# Mutating a minibinder against a DUF1090 protein

The target is a DUF1090 domain-containing protein from Arsenophonus.

Target sequence: MKKISLSIYCIAFMLGSNLVFTNQQINMCKIKKQTIQTQIEYAKKDNNQDKIDGLKTALKNLENNCSSEFIYQKNKNEVEKKRLKVREREVDLKEAQAKGDKNKISKQQQKLQQAKIELYKAEEILKASK

Starting binder sequence: NIAALRTAIAMVDRYIRYLLSKIDEINAAAGNGENPDERERREMIAELQLMKALTMKKQLEQALQEEEASQ

Backbone model:
């Protein structure tokens, strides 16, 4: 093994990682709760009482109002919207290819790739919602 | 060793602070013309990244405790 340090591994893992918690059933309401709790923890370290107070109110509202089923259905609908966008971009690319317009082909390839990235992100969020 | 683990924990903590700042920016951007669904999706991605970072920090802290106990 060459001189790859532990910290380089950590950075590469986090920056380039598309990993989600695949080992656990993760409820999106639990994720949102833990996010606010982490925000409170760090606001305490910074002695920011106004932020702590606002976050405690947000946490109480989340605990009273969060619905995992609602979030799951919303994420499912988002994936369907992104799939339609990918299909739309595929048609646009096919039309540009039929015309042989090299500049349009390159532009539509970029738009298709962007749409595929957005679909991938939505699919990862949906997987975490189950 | 202990020094390497402390450095790694500090780096992960810096990344956690970056993610928290990003989440704050996303929430503050409400009403800036961004589609609310797009903002919410960006927030969820950052929240998932935060959960991974918290897990990594916890694992590094456990490794540090074990190393300190063996000293």
């Amino acid at each position: 093994m060459k001189k790859i340090s532990l910290s380089i591994y950590c950075i590469a893992f986090m920056l380039g990682s598309n990993l989600v918690f695949t080992n656990q059933q993760i409820n999106m309401c639990k994720i949102k709760k833990q996010t606010i709790q982490t925000q409170i923890e760090y606001a305490k370290k910074d002695n920011n009482q106004d932020k702590i107070d606002g976050l405690k109110t947000a946490l109480k509202n989340l605990e009273n109002n969060c619905s995992s089923e609602f979030i799951y259905q919303k994420n499912k609908n988002e994936v369907e919207k992104k799939r339609l966008k990918v299909r739309e971009r595929e048609v646009d690319l096919k039309e540009a290819q039929a015309k042989g317009d090299k500049n349009k082909i390159s532009k539509q390839q970029q738009k298709l790739q962007q749409a595929k990235i957005e679909l991938y992100k939505a699919e990862e969020i949906l997987k975490a919602s189950k | 060793n202990i020094a390497a683990l402390r450095t790694a924990i500090a780096m992960v903590d810096r990344y956690i602070r970056y993610l928290l700042s990003k989440i704050d920016e996303i929430n503050a951007a409400a009403g800036n013309g961004e589609n609310p669904d797009e903002r919410e999706r960006r927030e969820m991605i950052a929240e998932l990244q935060l959960m991974k970072a918290l897990t990594m920090k916890k694992q590094l802290e456990q490794a540090l405790q074990e190393e300190e106990a063996s000293q």

All structures and outcomes here are computed predictions, untested by experiment.

## Along the binder's second helix

Would Glu38Gln with Lys52Asp make the starting binder's predicted binding worse or better?

Far worse. Binder Glu38 originally forms a salt bridge with target Lys82, while binder Lys52 grazes target Phe21. The candidate cannot be placed reliably on the target, and neither mutation can be blamed alone.

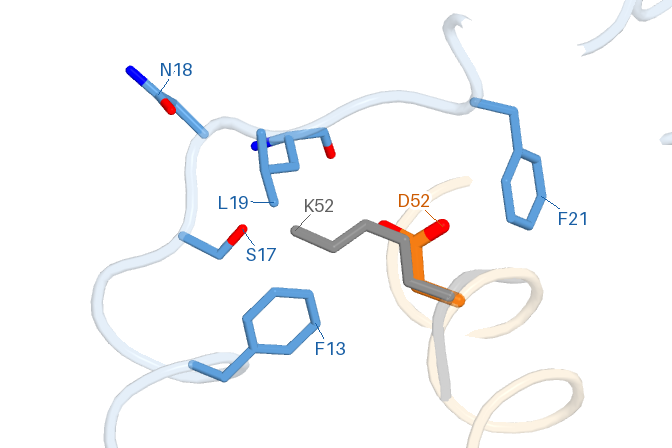
Lys52Asp overlaid on the earlier pose near target Leu19 and Phe21, with the old side chain gray, the new orange and target residues blue. Dashes in these pictures mark polar contacts in a single prediction; the text goes by what most predictions agree on, which may be fewer bonds.

What is the predicted effect of Glu47Arg on binding?

Strongly negative. Binder Glu47 pairs with target Lys32 and rests against Thr35. Arginine probably turns that attraction into repulsion, and no dependable binding arrangement emerges.

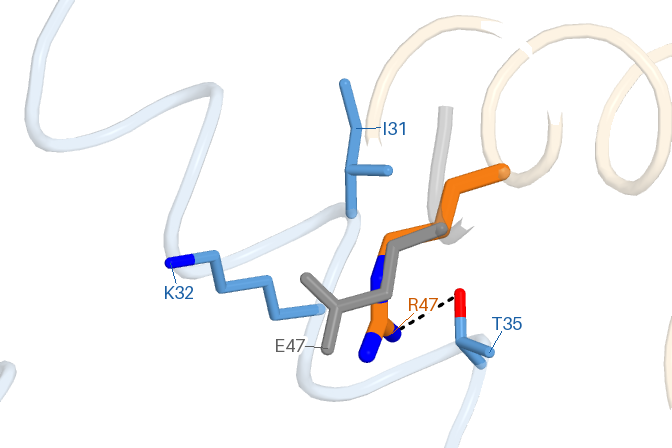
Glu47Arg beside target Ile31, Lys32 and Thr35.

Does Leu50Thr leave predicted binding increased, decreased or unchanged?

Decreased. Binder Leu50 lies against target Thr35, whereas the shorter threonine makes no lasting contact. The binder shifts, trading salt bridges to target Lys74 and Glu78 for others.

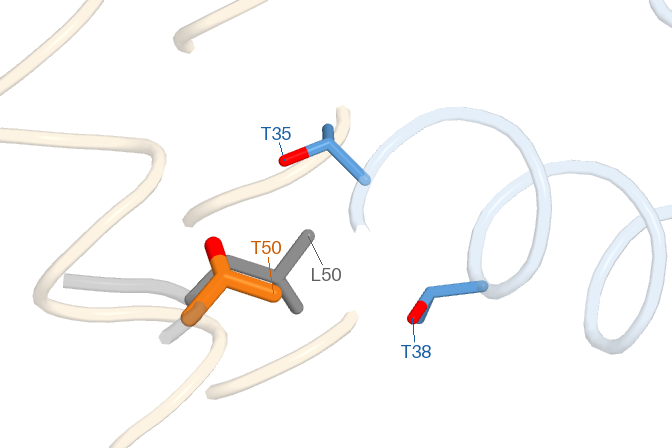
Leu50Thr near target Thr35 and Thr38.

For modelled binding, is Arg41Gln an upgrade or a downgrade?

An upgrade, and this becomes the best design so far. Binder Arg41 forms a salt bridge with target Glu78 but sits near the positive Lys82. Glutamine keeps contact with target Glu78 and Ile125 and hydrogen-bonds to Asn75. The new bond and relief from repulsion plausibly outweigh the lost bridge.

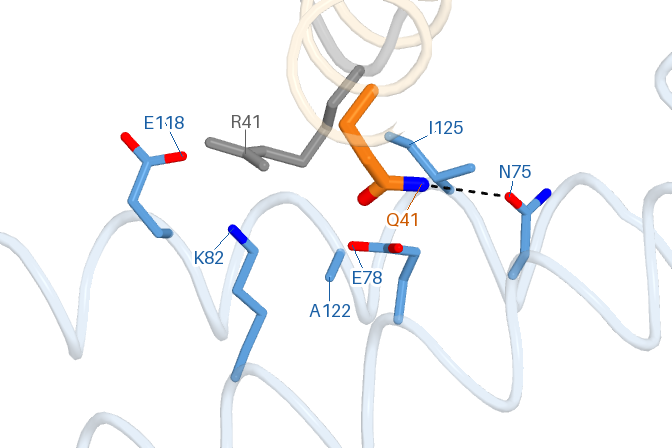
Arg41Gln among target Asn75, Glu78, Lys82 and Ile125.

With Gln41 carried forward, would Leu54Asn be a gain or a loss for predicted binding?

A large loss. Binder Leu54 nestles against target Gln34 and Thr38. Asparagine hydrogen-bonds to Thr38, but the binder shifts, suggesting that this bond is a poor substitute for nonpolar packing.

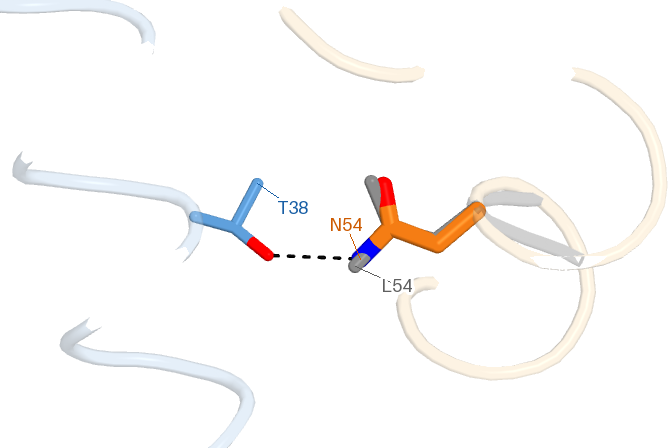
Leu54Asn beside target Thr38, with the old binder overlaid on the new pose.

## Around target Ile31 and Thr35

Would Asn1Thr with Ile23Met be expected to make binding worse or better?

Neither, so they are not kept. Binder position 1 has no stable target contact either way. In the first helix, Met23 sits more firmly against target Thr35 than isoleucine does, but hydrogen bonds to target Gln39 and Asn75 disappear, perhaps cancelling any benefit.

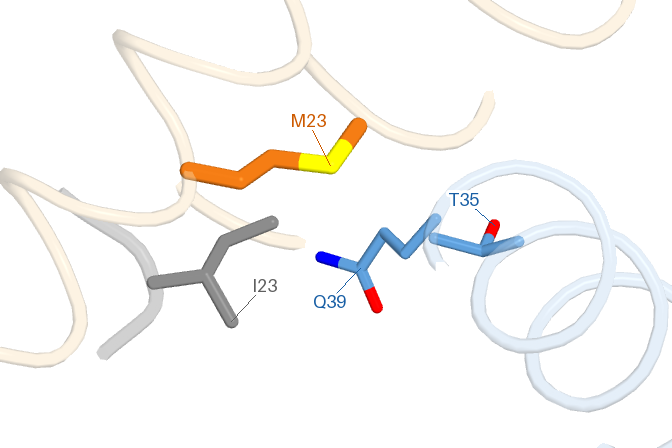
Ile23Met near target Thr35 and Gln39.

What is the computed effect of Met51Tyr on binding?

Neutral. Binder Met51 touches target Ile31 and Gln34, while tyrosine touches Ile26 and Ile31 in a shifted pose. This looks like an even trade, and methionine stays.

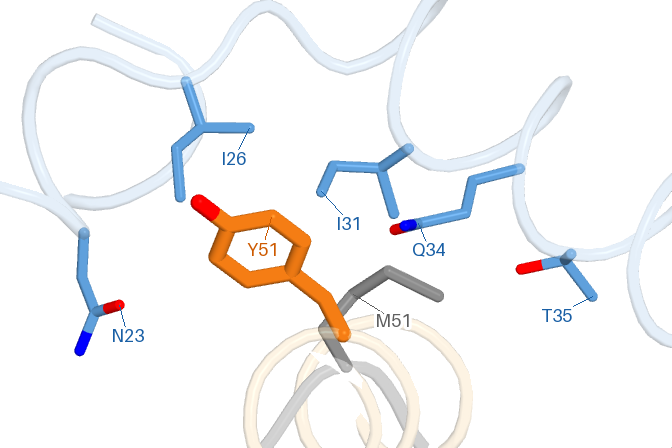
Met51Tyr near target Ile26, Ile31 and Gln34.

Is predicted binding increased, decreased or unchanged by Met44Phe?

Greatly decreased. Binder Met44 lies against target Met28 and Ile125. Phenylalanine keeps these neighbors and adds Lys32, but binder Gln41 loses target Asn75 and Glu78, and binder Asp37 loses target Lys74. The rigid ring may disturb the surrounding fit.

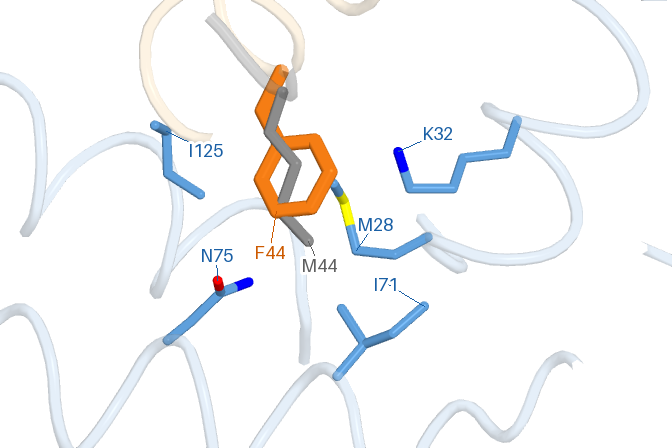
Met44Phe among target Met28, Lys32 and Ile125.

Is Asn27Asp with Met51Val an upgrade or a downgrade for modelled binding?

Neither; it is a sideways move and is not kept. Binder position 27 has no regular partner before or after. Binder Val51 retains target Ile31 and exchanges Gln34 for Phe21, again suggesting a tolerant position.

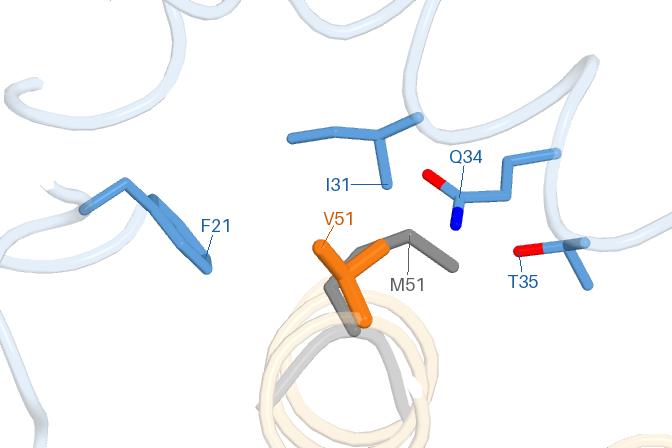
Met51Val near target Phe21, Ile31 and Gln34.

## Facing target Thr38, Tyr42 and Ile125

Would Leu54Glu be a predicted gain or loss for binding?

A large loss. Binder Leu54's fit against target Gln34 and Thr38 gives way to an uncertain placement of the whole binder. Burying a charge here is probably costly.

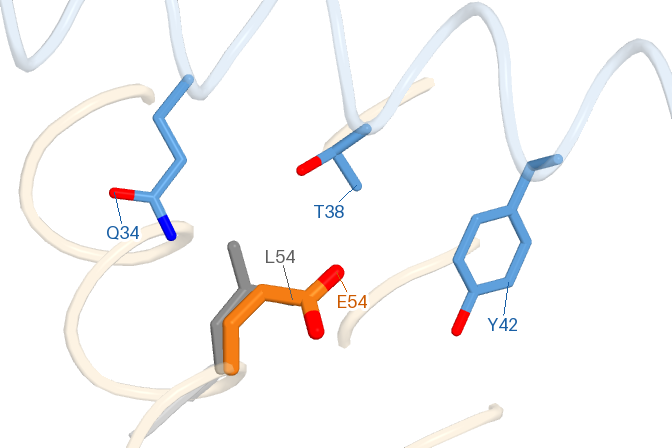
Leu54Glu overlaid on the earlier pose near target Gln34, Thr38 and Tyr42.

Would Leu48Asn make modelled binding worse or better?

Far worse. Binder Leu48 meets the nonpolar target residues Ile125 and Ala128. Asparagine only brushes target Ile31, and the binder moves, breaking salt bridges to target Lys74 and Lys81. This patch appears to need a hydrophobic partner.

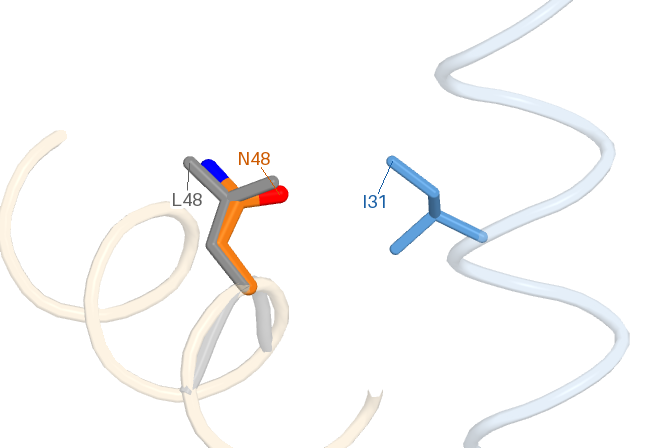
Leu48Asn near target Ile31, with the old binder overlaid on the new pose.

What effect is Arg17Tyr expected to have on binding?

A strongly negative one. Arg17, in the binder's first helix, lies along target Tyr42 and forms a salt bridge with Asp46. Tyrosine lacks arginine's charge and flexibility, which may be why no convincing complex is found.

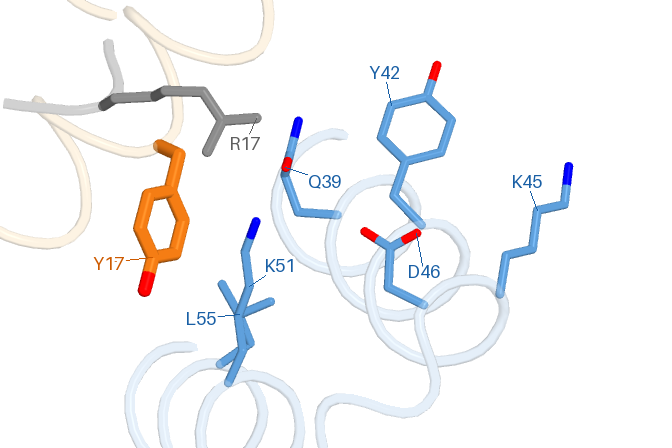
Arg17Tyr near target Tyr42, Lys45 and Asp46.

With Leu54Phe, is computed binding increased, decreased or unchanged?

Greatly decreased. Phenylalanine keeps target Thr38 but leaves Gln34 for Glu41 and Tyr42. The binder shifts, and its Leu20 and Asp24 lose contacts with target Thr38 and Gln39, respectively. Alongside the asparagine and glutamate results, this suggests that position 54 needs leucine's shape as well as its hydrophobicity.

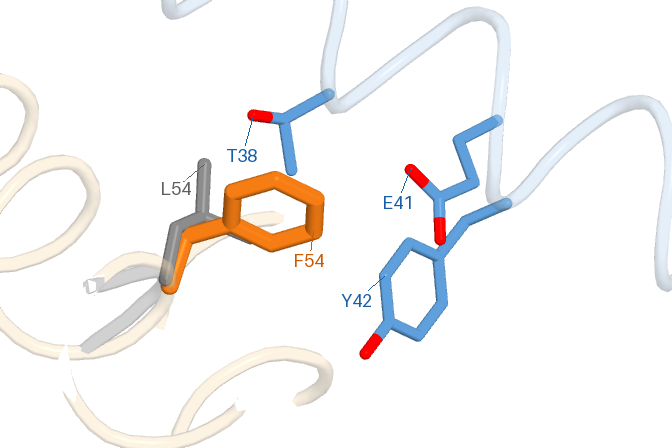
Leu54Phe near target Thr38, Glu41 and Tyr42, with the old binder overlaid on the new pose.

## The middle of the interface and its surroundings

For predicted binding, is Ile45Tyr with Leu48Ile an upgrade or a downgrade?

An upgrade, and both join Gln41 in the best design so far. Binder Tyr45 keeps isoleucine's contacts with target Lys121 and Ile125. Binder Ile48 retains target Ile125 and Ala128 and also reaches Met28. Fuller packing may explain the gain, though neither mutation is tested alone.

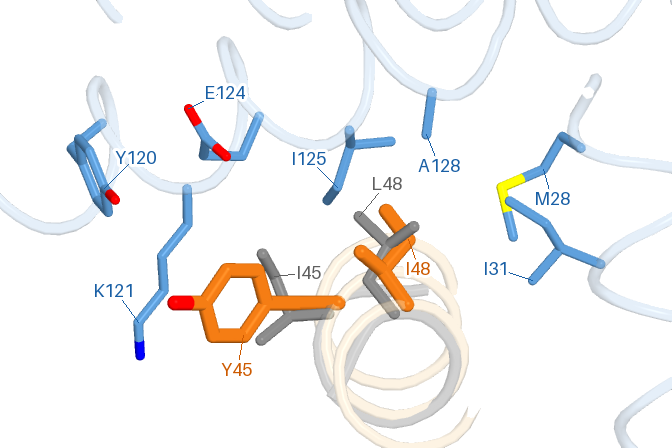
Ile45Tyr and Leu48Ile among target Met28, Lys121, Ile125 and Ala128.

On this background, would Tyr18Lys be a gain or a loss for expected binding?

Neither one. Position 18, in the binder's first helix, has no persistent target contact with either side chain, which likely explains its indifference. Tyrosine stays.

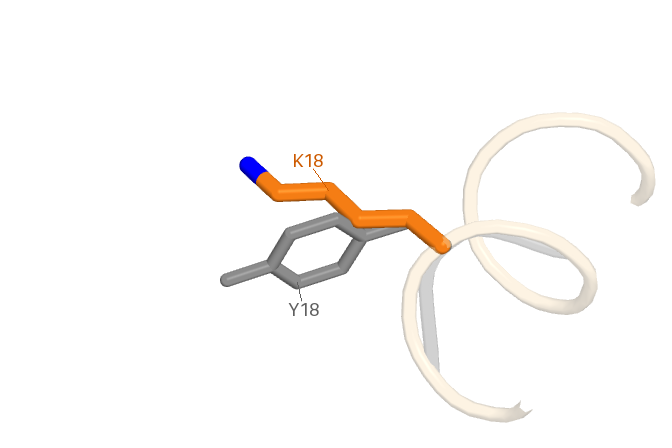
Tyr18Lys, with no target residue close enough to draw.

Would Tyr18Lys together with Met44Gln make predicted binding worse or better?

Neither, and the pair is not kept. Binder position 18 still has no partner. Like methionine, binder Gln44 fits against target Met28, Lys32 and Ile125, and its contact with Asn75 becomes a hydrogen bond. Since Tyr18Lys alone is neutral, position 44 seems to accept a flexible polar chain more readily than a bulky ring.

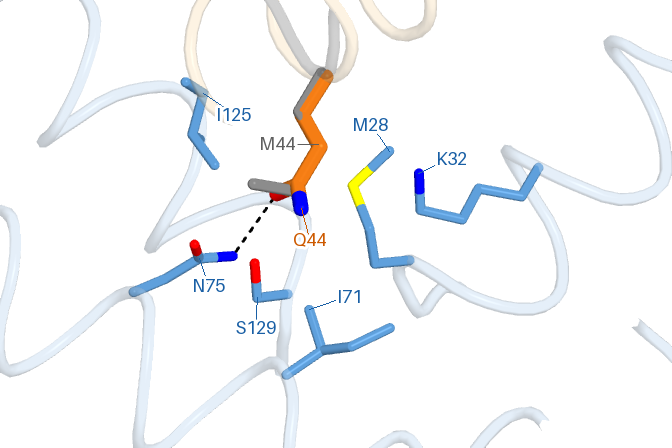
Met44Gln among target Met28, Lys32, Asn75 and Ile125.

What is the modelled effect of Glu47Ile on binding?

Negative. Isoleucine keeps target Thr35 and adds Ile31, but gives up the salt bridge to Lys32. With arginine faring far worse than glutamate too, negative charge appears to matter at binder position 47.

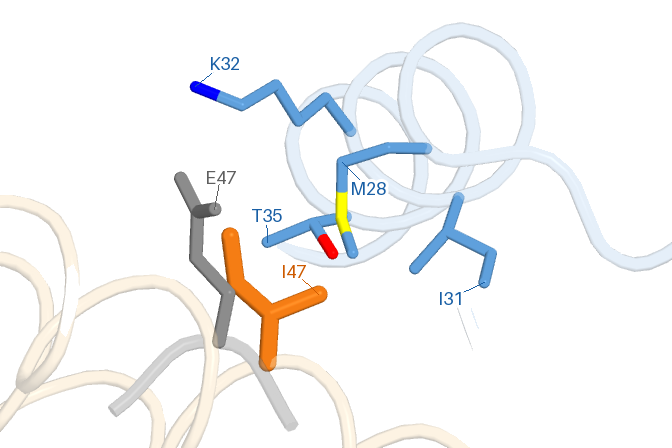
Glu47Ile beside target Ile31, Lys32 and Thr35.

## The interface as a whole

The best design overall carries Arg41Gln, Ile45Tyr and Leu48Ile. It is predicted to bind far better than the starting binder, with a confidently modelled interface.

Final binder sequence: NIAALRTAIAMVDRYIRYLLSKIDEINAAAGNGENPDEREQREMYAEIQLMKALTMKKQLEQALQEEEASQ

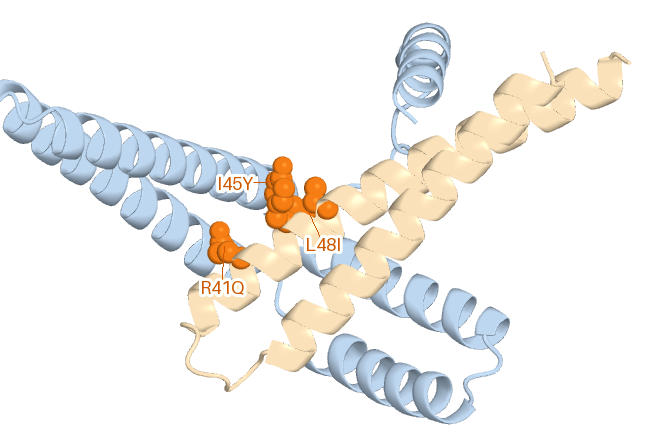
The final complex, with the target pale blue, the binder pale orange and the side chains from Arg41Gln, Ile45Tyr and Leu48Ile as orange spheres.

The predictions favor a closely fitted, largely nonpolar face on the binder's second helix. That means leucine at 50 against target Thr35, leucine at 54 against target Gln34 and Thr38, and the binder's Tyr45 and Ile48 together around target Ile125. Binder position 44 suits flexible methionine or glutamine, while 51 accepts methionine, tyrosine or valine.

Among polar contacts, they favor neutral glutamine at binder position 41 beside target Asn75, and glutamate at 47 opposite target Lys32. In the first helix, binder Asp13, Ile16, Arg17 and Leu20 gather around target Tyr42, although only Arg17 is probed by mutation.

They argue against small polar residues at binder positions 48 and 50, a polar, charged or aromatic replacement at 54, phenylalanine at 44, tyrosine at 17, and removing or reversing the charge at 47.